Changing a minibinder against a Marivirga DUF6438 protein

The target was a DUF6438 domain-containing protein from Marivirga, possibly a single domain of it: MNIMKYNFYSFALVLLFLMSCKTSSSSTSAQKAEEIFSLNTTSCMGPCPVFELSLYGDKSLVFNGKENTEVSGKHEVVLTDEQFEALLGIIESADWLSLDNEYKTNMMDLPTQKFTYNRKGISKNVSRYGAGPESIANMSDTILTFVQEQVFNK

The starting design was an 87-residue minibinder: MRLLKAMAWYDEDEGETAYALRVELPDGEVKQVYPRESEAPPEVRKYVDGPPEEVPESLEEFILKMPNKKQDYLRLYRSWLRYNGLL

Computed backbone of the complex, before any changes:
């Protein structure tokens, strides 16, 4: 019977999915500190840098320079206290709670900059395609410059 | 070689026009180069803001010889941002 076969396969799929969810819901003390900030950028028509950056509460930094960066490829480091505080200072120069989730302009061929911020009880995602307040307009360039020069000595 | 897009902006740090040229190579790989106007064949200007098209062999040879300017990219990027009112 096609109907009984269909229901049996559908039931089995749901059960497997539920078992997977239960297993994956386990937390472990071995997990890294939470990601407190990330920045991901896309290509553009100009010479825009394309990179991915993640900062964690344990002061670890993951950087992946993809295009038009002095530092190429994936790098993982633990920041010094001074580097971590300086980078956090740049990030927290923006008032994340007050930002919109999206900033857009009609200009073509700009990069998209995607920020996540998770600290001090704030959880924010911001997608910027040009526009936006001055506090985030320069943030990508400032962060990239700091990381390449002060963390990777480029 | 097929030129997919060309644009120009004034690089105030260098005091001349910069180009961005995006091309598709015969193998389908995309390459993007940023010659200064003083470095580029004069015909490059004709392609700015134009449709995608095949380029003459002389322009293809120029684009293939363009060096990687990794150490210059942040300064050049800032000039592009300023020109577009984003900095």
């Amino acid at each position: 019977m096609n109907i009984m076969k269909y229901n049996f396969y559908s039931f089995a799929l749901v059960l497997l999915f539920l078992m997977s969810c239960k297993t994956s819901s386990s937390s472990t003390s071995a997990q890294k500190a939470e990601e407190i900030f990330s920045l991901n950028t896309t290509s553009c028509m100009g010479p825009c840098p394309v990179f991915e950056l993640s900062l964690y509460g344990d002061k670890s930094l993951v950087f992946n320079g993809k295009e038009n960066t002095e530092v190429s490829g994936k790098h993982e480091v633990v920041l010094t206290d001074e580097q971590f505080e300086a980078l956090l200072g740049i990030i927290e120069s923006a008032d994340w709670l007050s930002l919109d989730n999206e900033y857009k302009t009609n200009m073509m061929d700009l990069p998209t900059q995607k920020f996540t911020y998770n600290r001090k009880g704030i959880s924010k995602n911001v997608s910027r395609y040009g526009a936006g307040p001055e506090s985030i307009a320069n943030m990508s360039d400032t962060i990239l410059t700091f990381v390449q020069e002060q963390v990777f000595n480029k | 070689m097929r030129l997919l897009k060309a644009m120009a902006w004034y690089d105030e740090d260098e005091g001349e026009t910069a180009y961005a040229l995006r091309v598709e190579l015969p193998d389908g790989e995309v390459k993007q180069v940023y010659p200064r106007e003083s470095e580029a064949p004069p015909e490059v200007r004709k392609y700015v803001d134009g449709p995608p098209e095949e380029v003459p062999e002389s322009l293809e040879e120029f684009i293939l010889k363009m060096p990687n300017k990794k150490q210059d990219y942040l300064r050049l990027y800032r000039s592009w941002l300023r020109y577009n009112g984003l900095l």

The site centred on the target loop from Cys44 to Pro49. On the binder's strands, Lys5, Met7, Ala20 and Arg22 gathered around target Met45, while binder Trp9, Tyr34, Leu76, Tyr77 and Trp80 surrounded target Pro47. The binder's third helix also reached target Asn68, the target loop from Met107 to Pro111, and a target helix bearing Asp141 and Leu144.

All structures and effects on binding described here were computed from models, not measured. Each step was made on the baseline, meaning the best design up to that point, and compared with it.

Step 1. Within the binder, the Lys70 to Tyr change left predicted affinity about the same. The lysine, in a loop, had only grazed target Glu70 and Ser72, and the tyrosine likewise grazed Glu70, which suggested that neither contributed much. Binder Tyr34 gained a hydrogen bond to target Asn68, with no evident benefit. The starting design remained the baseline.

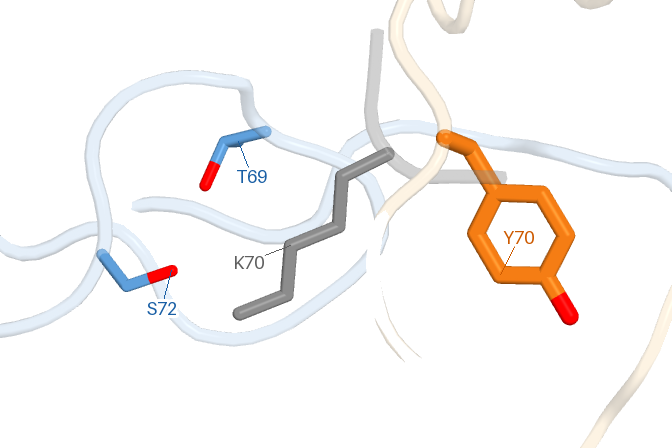
Binder Lys70 to Tyr beside target Thr69 and Ser72, with the old side chain gray, the new one orange and target residues blue. Dashes in these pictures mark polar contacts in a single prediction; the text goes by what most predictions agree on, which may be fewer bonds.

Step 2. Introduced into the binder, Tyr34 to Phe improved predicted affinity. Without its hydroxyl, this loop residue lost a hydrogen bond to the backbone of target Gly46, and its ring lay against Pro47 and Asn68 instead of Gly46 and Pro47. Binder Arg22 gained a salt bridge to target Glu67, and binder Gln32 a hydrogen bond to target Asn68. These gains apparently outweighed further losses: binder Ala20 and Arg22 no longer packed against target Met45, and Gln32 let go of the backbone of target Cys44. The variant became the baseline.

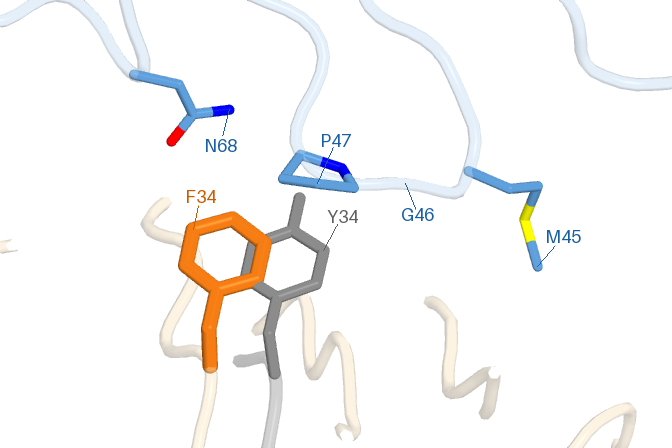
Binder Tyr34 to Phe, with target Met45, Gly46, Pro47 and Asn68.

Step 3. The change was binder Arg22 to Leu, and the modelled hold on the target became far looser. From the second strand, the arginine had paired with target Glu67, which a shorter, uncharged leucine could not do. No reliable bound arrangement emerged, so the missing salt bridge was only an inferred cause. Arg22 stayed.

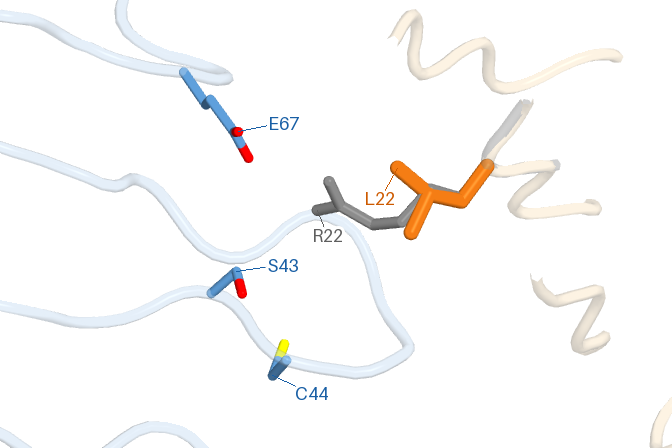
Binder Arg22 to Leu, overlaid on the earlier design's pose, with target Ser43, Cys44 and Glu67.

Step 4. Once Trp80 was changed to Ile, the binder was predicted to grip far more loosely than the baseline. This tryptophan in the third helix had covered target Cys44, Gly46, Pro47, Cys48 and Pro111. The variant could not be placed with confidence, probably because a compact, branched side chain could not span the same surface as a broad, flat ring. The change was dropped.

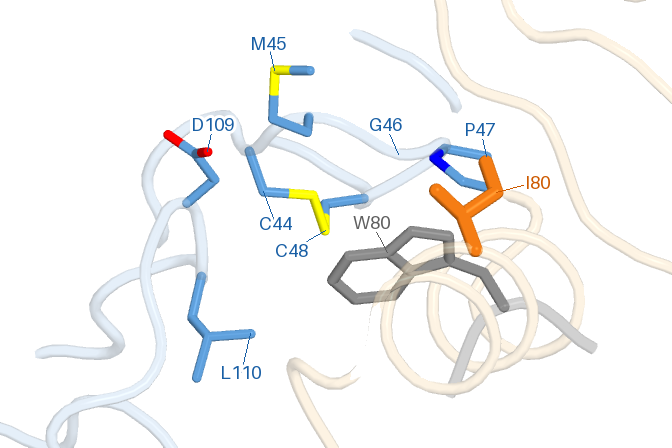
Binder Trp80 to Ile, overlaid on the earlier design's pose, with target Cys44 through Cys48, Asp109 and Leu110.

Step 5. The binder variant Trp9 to Val behaved in the models as a severely compromised binder. Trp9, on the first strand, had rested against target Pro47, and aromatic faces generally pair well with proline rings. Valine suits a strand but presumably lacked the reach, and the variant had no convincing position on the target. Trp9 was kept.

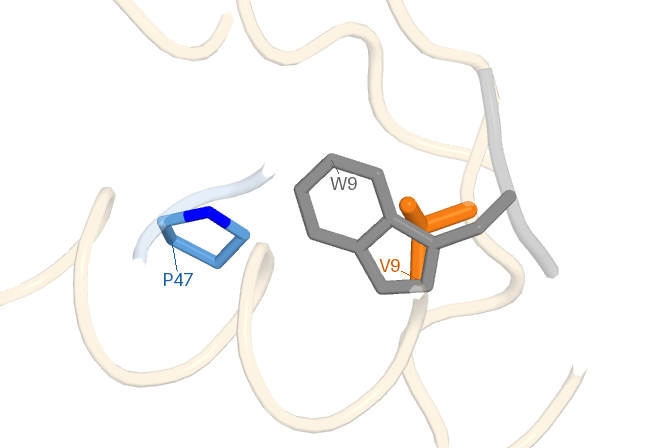
Binder Trp9 to Val, overlaid on the earlier design's pose, with target Pro47.

Step 6. With binder Leu86 changed to Asn, predicted recognition of the target was poorer than in the baseline. The leucine, in the terminal loop, had brushed target Leu110 and Gly130, and the asparagine made similarly faint contact with target Met107, Leu110 and Arg128. Although binder Tyr77 gained packing against target Pro47, a polar amide may have been a poorer neighbour for the target's methionine and leucine. The baseline stood.

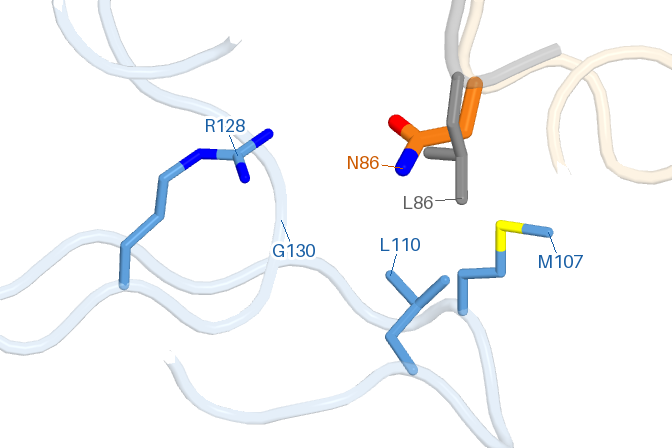
Binder Leu86 to Asn, with target Met107, Leu110, Arg128 and Gly130.

Step 7. Within the binder, the Trp80 to Asn change greatly decreased predicted affinity. No dependable complex replaced the one in which the tryptophan had covered the target's central loop. Since hydrophobic isoleucine and polar asparagine had both fared badly, the ring's size and shape seemed to matter beyond its hydrophobicity. Trp80 stayed.

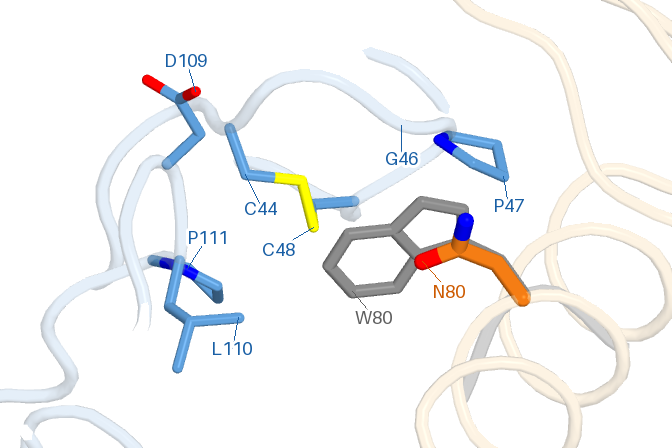
Binder Trp80 to Asn, overlaid on the earlier design's pose, with target residues including Cys44, Pro47, Leu110 and Pro111.

Step 8. Introduced into the binder, Lys70 to Ile compromised predicted affinity. It removed a positive charge near target Lys154, which might have looked helpful, but the isoleucine only skimmed target Pro47 and Glu70. Binder Gln32 gained a bond to the backbone of target Met45, and binder Phe34 and Tyr77 settled against target Gly46 and Pro47, respectively. However, the links from binder Arg22 to target Glu67 and from binder Gln32 to target Asn68 disappeared, plausibly the greater cost. The change was not kept.

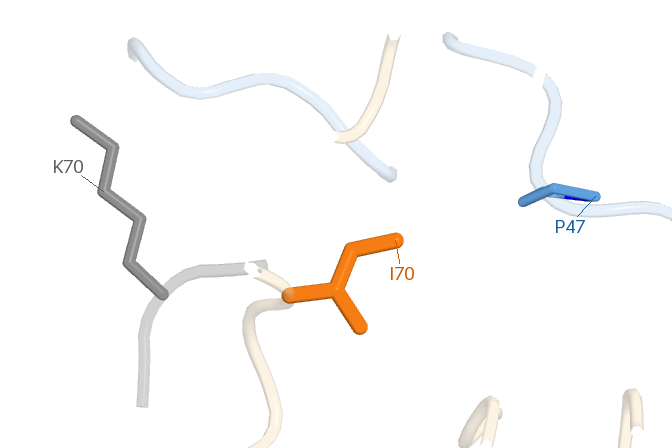
Binder Lys70 to Ile, with the old binder overlaid on the new pose, beside target Pro47.

Step 9. The changes were binder Gln32 to Val and Leu74 to Ile, and the computed hold became far looser. Gln32, on the third strand, had hydrogen-bonded to target Asn68 and the Gly46 backbone, while Leu74, in the third helix, had leaned on target Leu144 and Thr145. A valine side chain cannot form hydrogen bonds, and isoleucine branches closer to the backbone than leucine. Either could have mattered, but the changes came together and gave no trustworthy placement. Both were discarded.

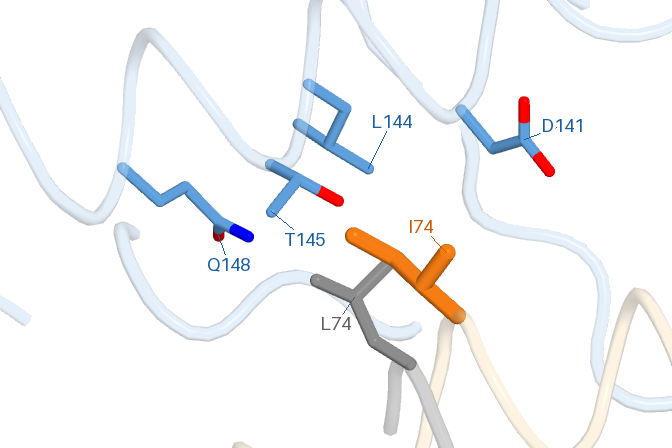
Binder Leu74 to Ile, with target Asp141, Leu144, Thr145 and Gln148.

Step 10. Once Ala6 to Gly and Arg22 to Val were made, the binder was expected to grip far more loosely than the baseline. Ala6 had scarcely met target Met45, whereas Arg22 had supplied the salt bridge to target Glu67. The bound arrangement became uncertain, as in step 3. Losing the arginine was a plausible cause, although a flexible glycine might also have unsettled the first strand. Neither change was kept.

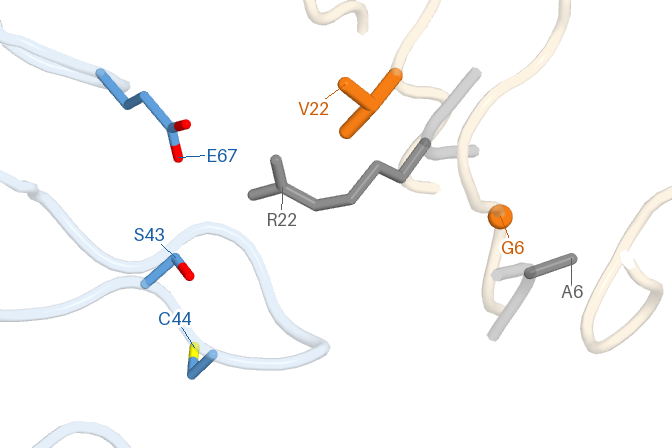
Binder Arg22 to Val and Ala6 to Gly, with target Ser43, Cys44 and Glu67.

Step 11. The binder variant Arg78 to Tyr was modelled as a much weaker binder. From the third helix, the arginine had formed a salt bridge with target Asp141 and a hydrogen bond with target Thr145. A rigid, neutral tyrosine could not reproduce that charge pairing, which may explain why no reliable complex was found. Arg78 remained.

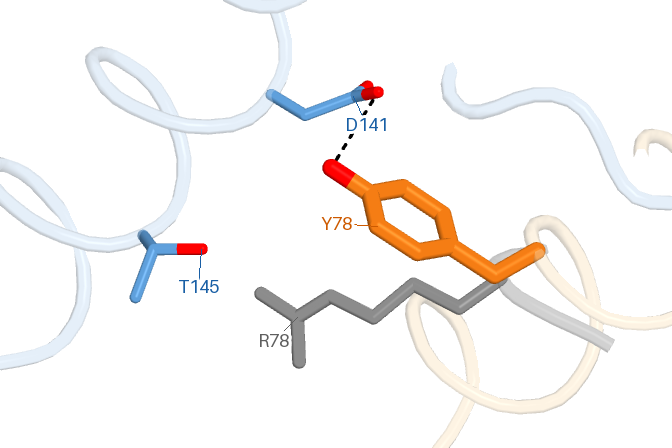
Binder Arg78 to Tyr, with target Asp141 and Thr145.

Step 12. With binder Leu74 changed to Tyr, computed recognition fell below that of the baseline. The leucine had fitted against target Leu144 and Thr145, whereas the tyrosine lay against target Asp141 and hydrogen-bonded to it. Binder Arg78 also lost its bond to target Thr145. The new polar contact apparently did not repay these losses, and Leu74 was retained.

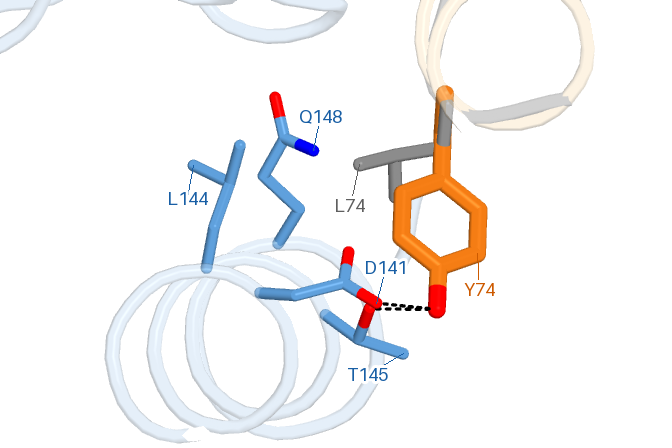
Binder Leu74 to Tyr, with target Asp141, Leu144, Thr145 and Gln148.

Step 13. Within the binder, the Ala20 to Leu change sharply decreased predicted affinity. This second-strand alanine had only lightly touched target Met45 and Gly46, but light contact need not mean spare room. Leucine may have crowded the target loop or its own neighbours, though the variant's placement was too uncertain to tell. Ala20 stayed.

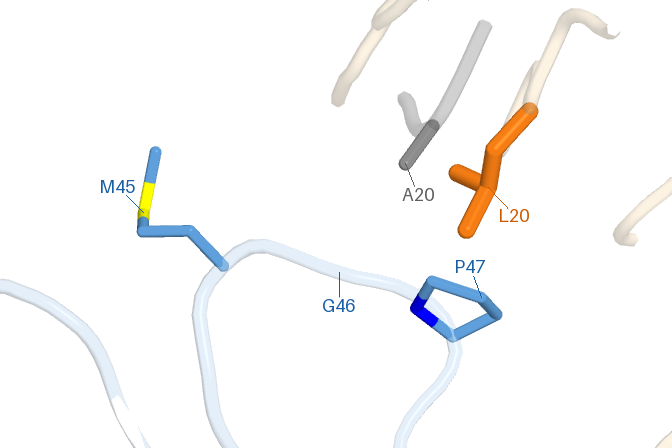
Binder Ala20 to Leu, with target Met45, Gly46 and Pro47.

Step 14. Introduced together into the binder, Phe34 to Tyr and Gln71 to Glu lowered predicted affinity. The tyrosine again bonded to the backbone of target Gly46. Binder Arg22 and Gln32 left target Glu67 and Asn68 for the backbone of target Cys44, and Arg22 returned to target Met45. Binder loop position 71 hardly touched target Glu70 in either form. Step 2 pointed to the restored hydroxyl as a cause, though the added negative charge could have contributed. The baseline was unchanged.

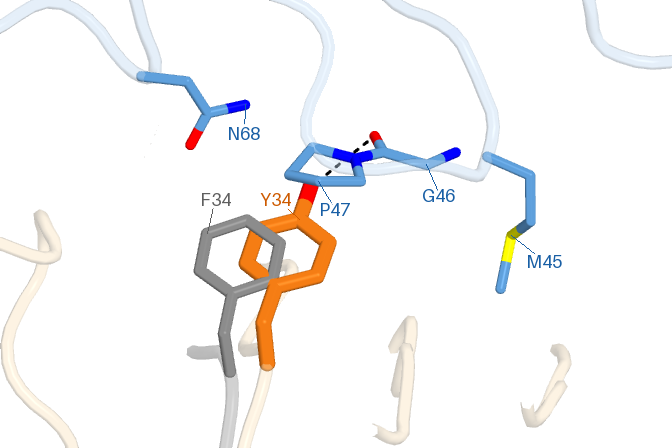
Binder Phe34 to Tyr, with target Met45, Gly46, Pro47 and Asn68.

Step 15. The changes were binder Glu53 to Gln and Pro67 to Leu, and the predicted hold became far tighter. Neither position made steady contact with the target before or after, so the contacts did not explain the gain. Replacing a proline might have steadied the second helix, or removing a loop charge at position 53 might have helped, but neither was tested alone. Both entered the baseline.

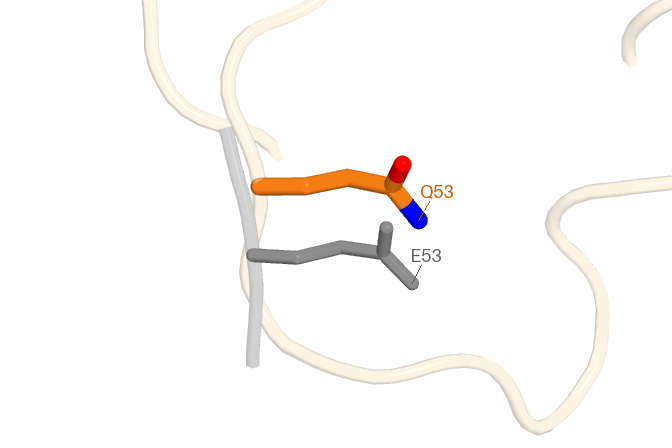
Binder Glu53 to Gln, with no target residue near enough to be drawn.

Step 16. Once Asn84 was changed to Arg, the binder was predicted to grip more tightly than the baseline. The asparagine, in the third helix, had only just reached target Met107. The arginine lay along Met107, hydrogen-bonded to the backbones of target Met108 and Asp109, and formed a salt bridge with Asp109. Its long stem and charged tip seemed well matched to this partly hydrophobic, partly acidic loop. Binder Gln32 also gained a bond to the backbone of target Met45. The change was carried forward.

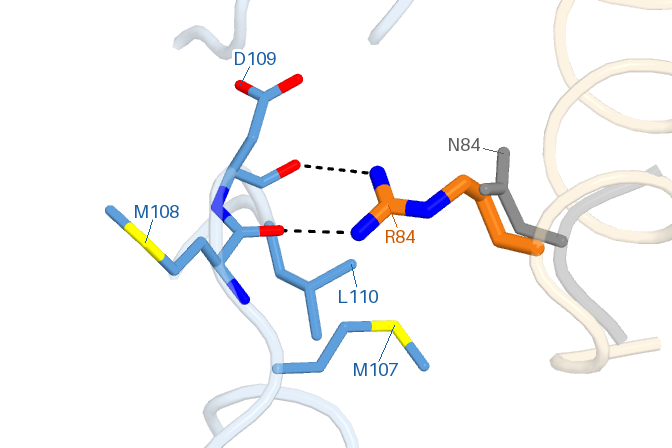
Binder Asn84 to Arg, with target Met107, Met108, Asp109 and Leu110.

Step 17. With binder Phe34 changed to Trp, predicted recognition was far poorer than in the baseline. The larger ring kept contact with target Pro47 and Asn68, added Gly46, and bonded to the Met45 backbone. Binder Lys5 gained a salt bridge to target Asp109, and binder Ala20 and Arg22 met target Met45. Yet binder Met7, Trp9 and Arg22 lost their respective contacts with target Gly46, Pro47 and Glu67. The extra bulk seemed to displace more valuable interactions than it created, and Phe34 stayed.

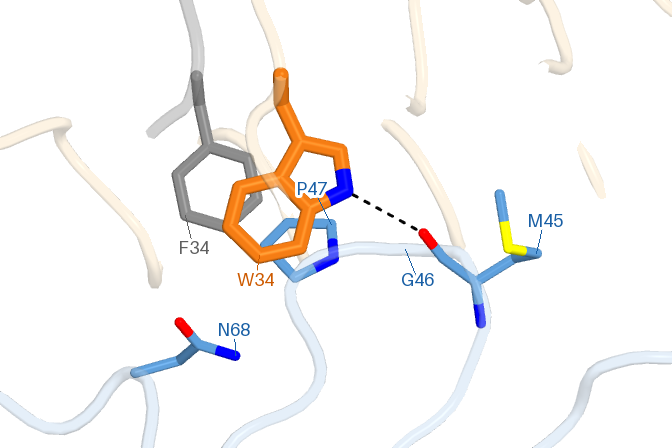
Binder Phe34 to Trp, with target Met45, Gly46, Pro47 and Asn68.

The best design came from step 16, carried Tyr34 to Phe, Glu53 to Gln, Pro67 to Leu and Asn84 to Arg, and was predicted to bind far better than the start: MRLLKAMAWYDEDEGETAYALRVELPDGEVKQVFPRESEAPPEVRKYVDGPPQEVPESLEEFILKMLNKKQDYLRLYRSWLRYRGLL

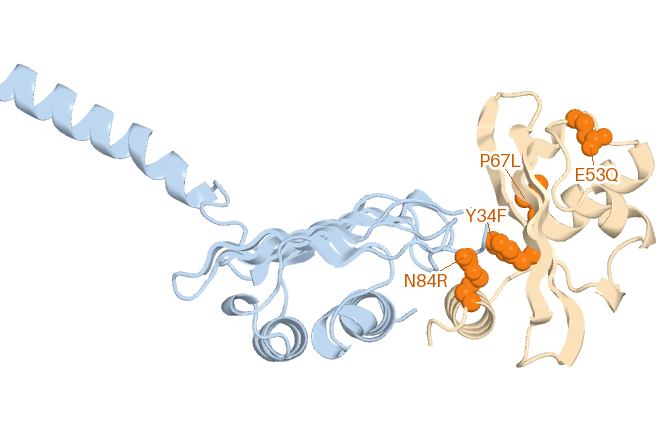
The whole final complex, with the target pale blue, the binder pale orange and side chains that differ from the start as orange spheres.

The predictions favored a binder that enclosed target Pro47 with aromatic rings: tryptophan at binder positions 9 and 80, and phenylalanine, ahead of tyrosine or tryptophan, at 34. Around this core, they favored arginines at binder positions 22, 78 and 84, paired respectively with target Glu67, Asp141 and Asp109. Leucine was preferred over the alternatives tried singly at binder positions 74 and 86, and small alanine over leucine at 20. Binder Gln32 supplied hydrogen bonds but was never changed alone, and binder Gln53 and Leu67 were supported only as a pair, away from the interface. The changes to avoid, on these predictions, were shrinking the tryptophans, removing the salt-bridging arginines, adding bulk beside the target's central loop, and gaining new contacts at the expense of the link to target Glu67.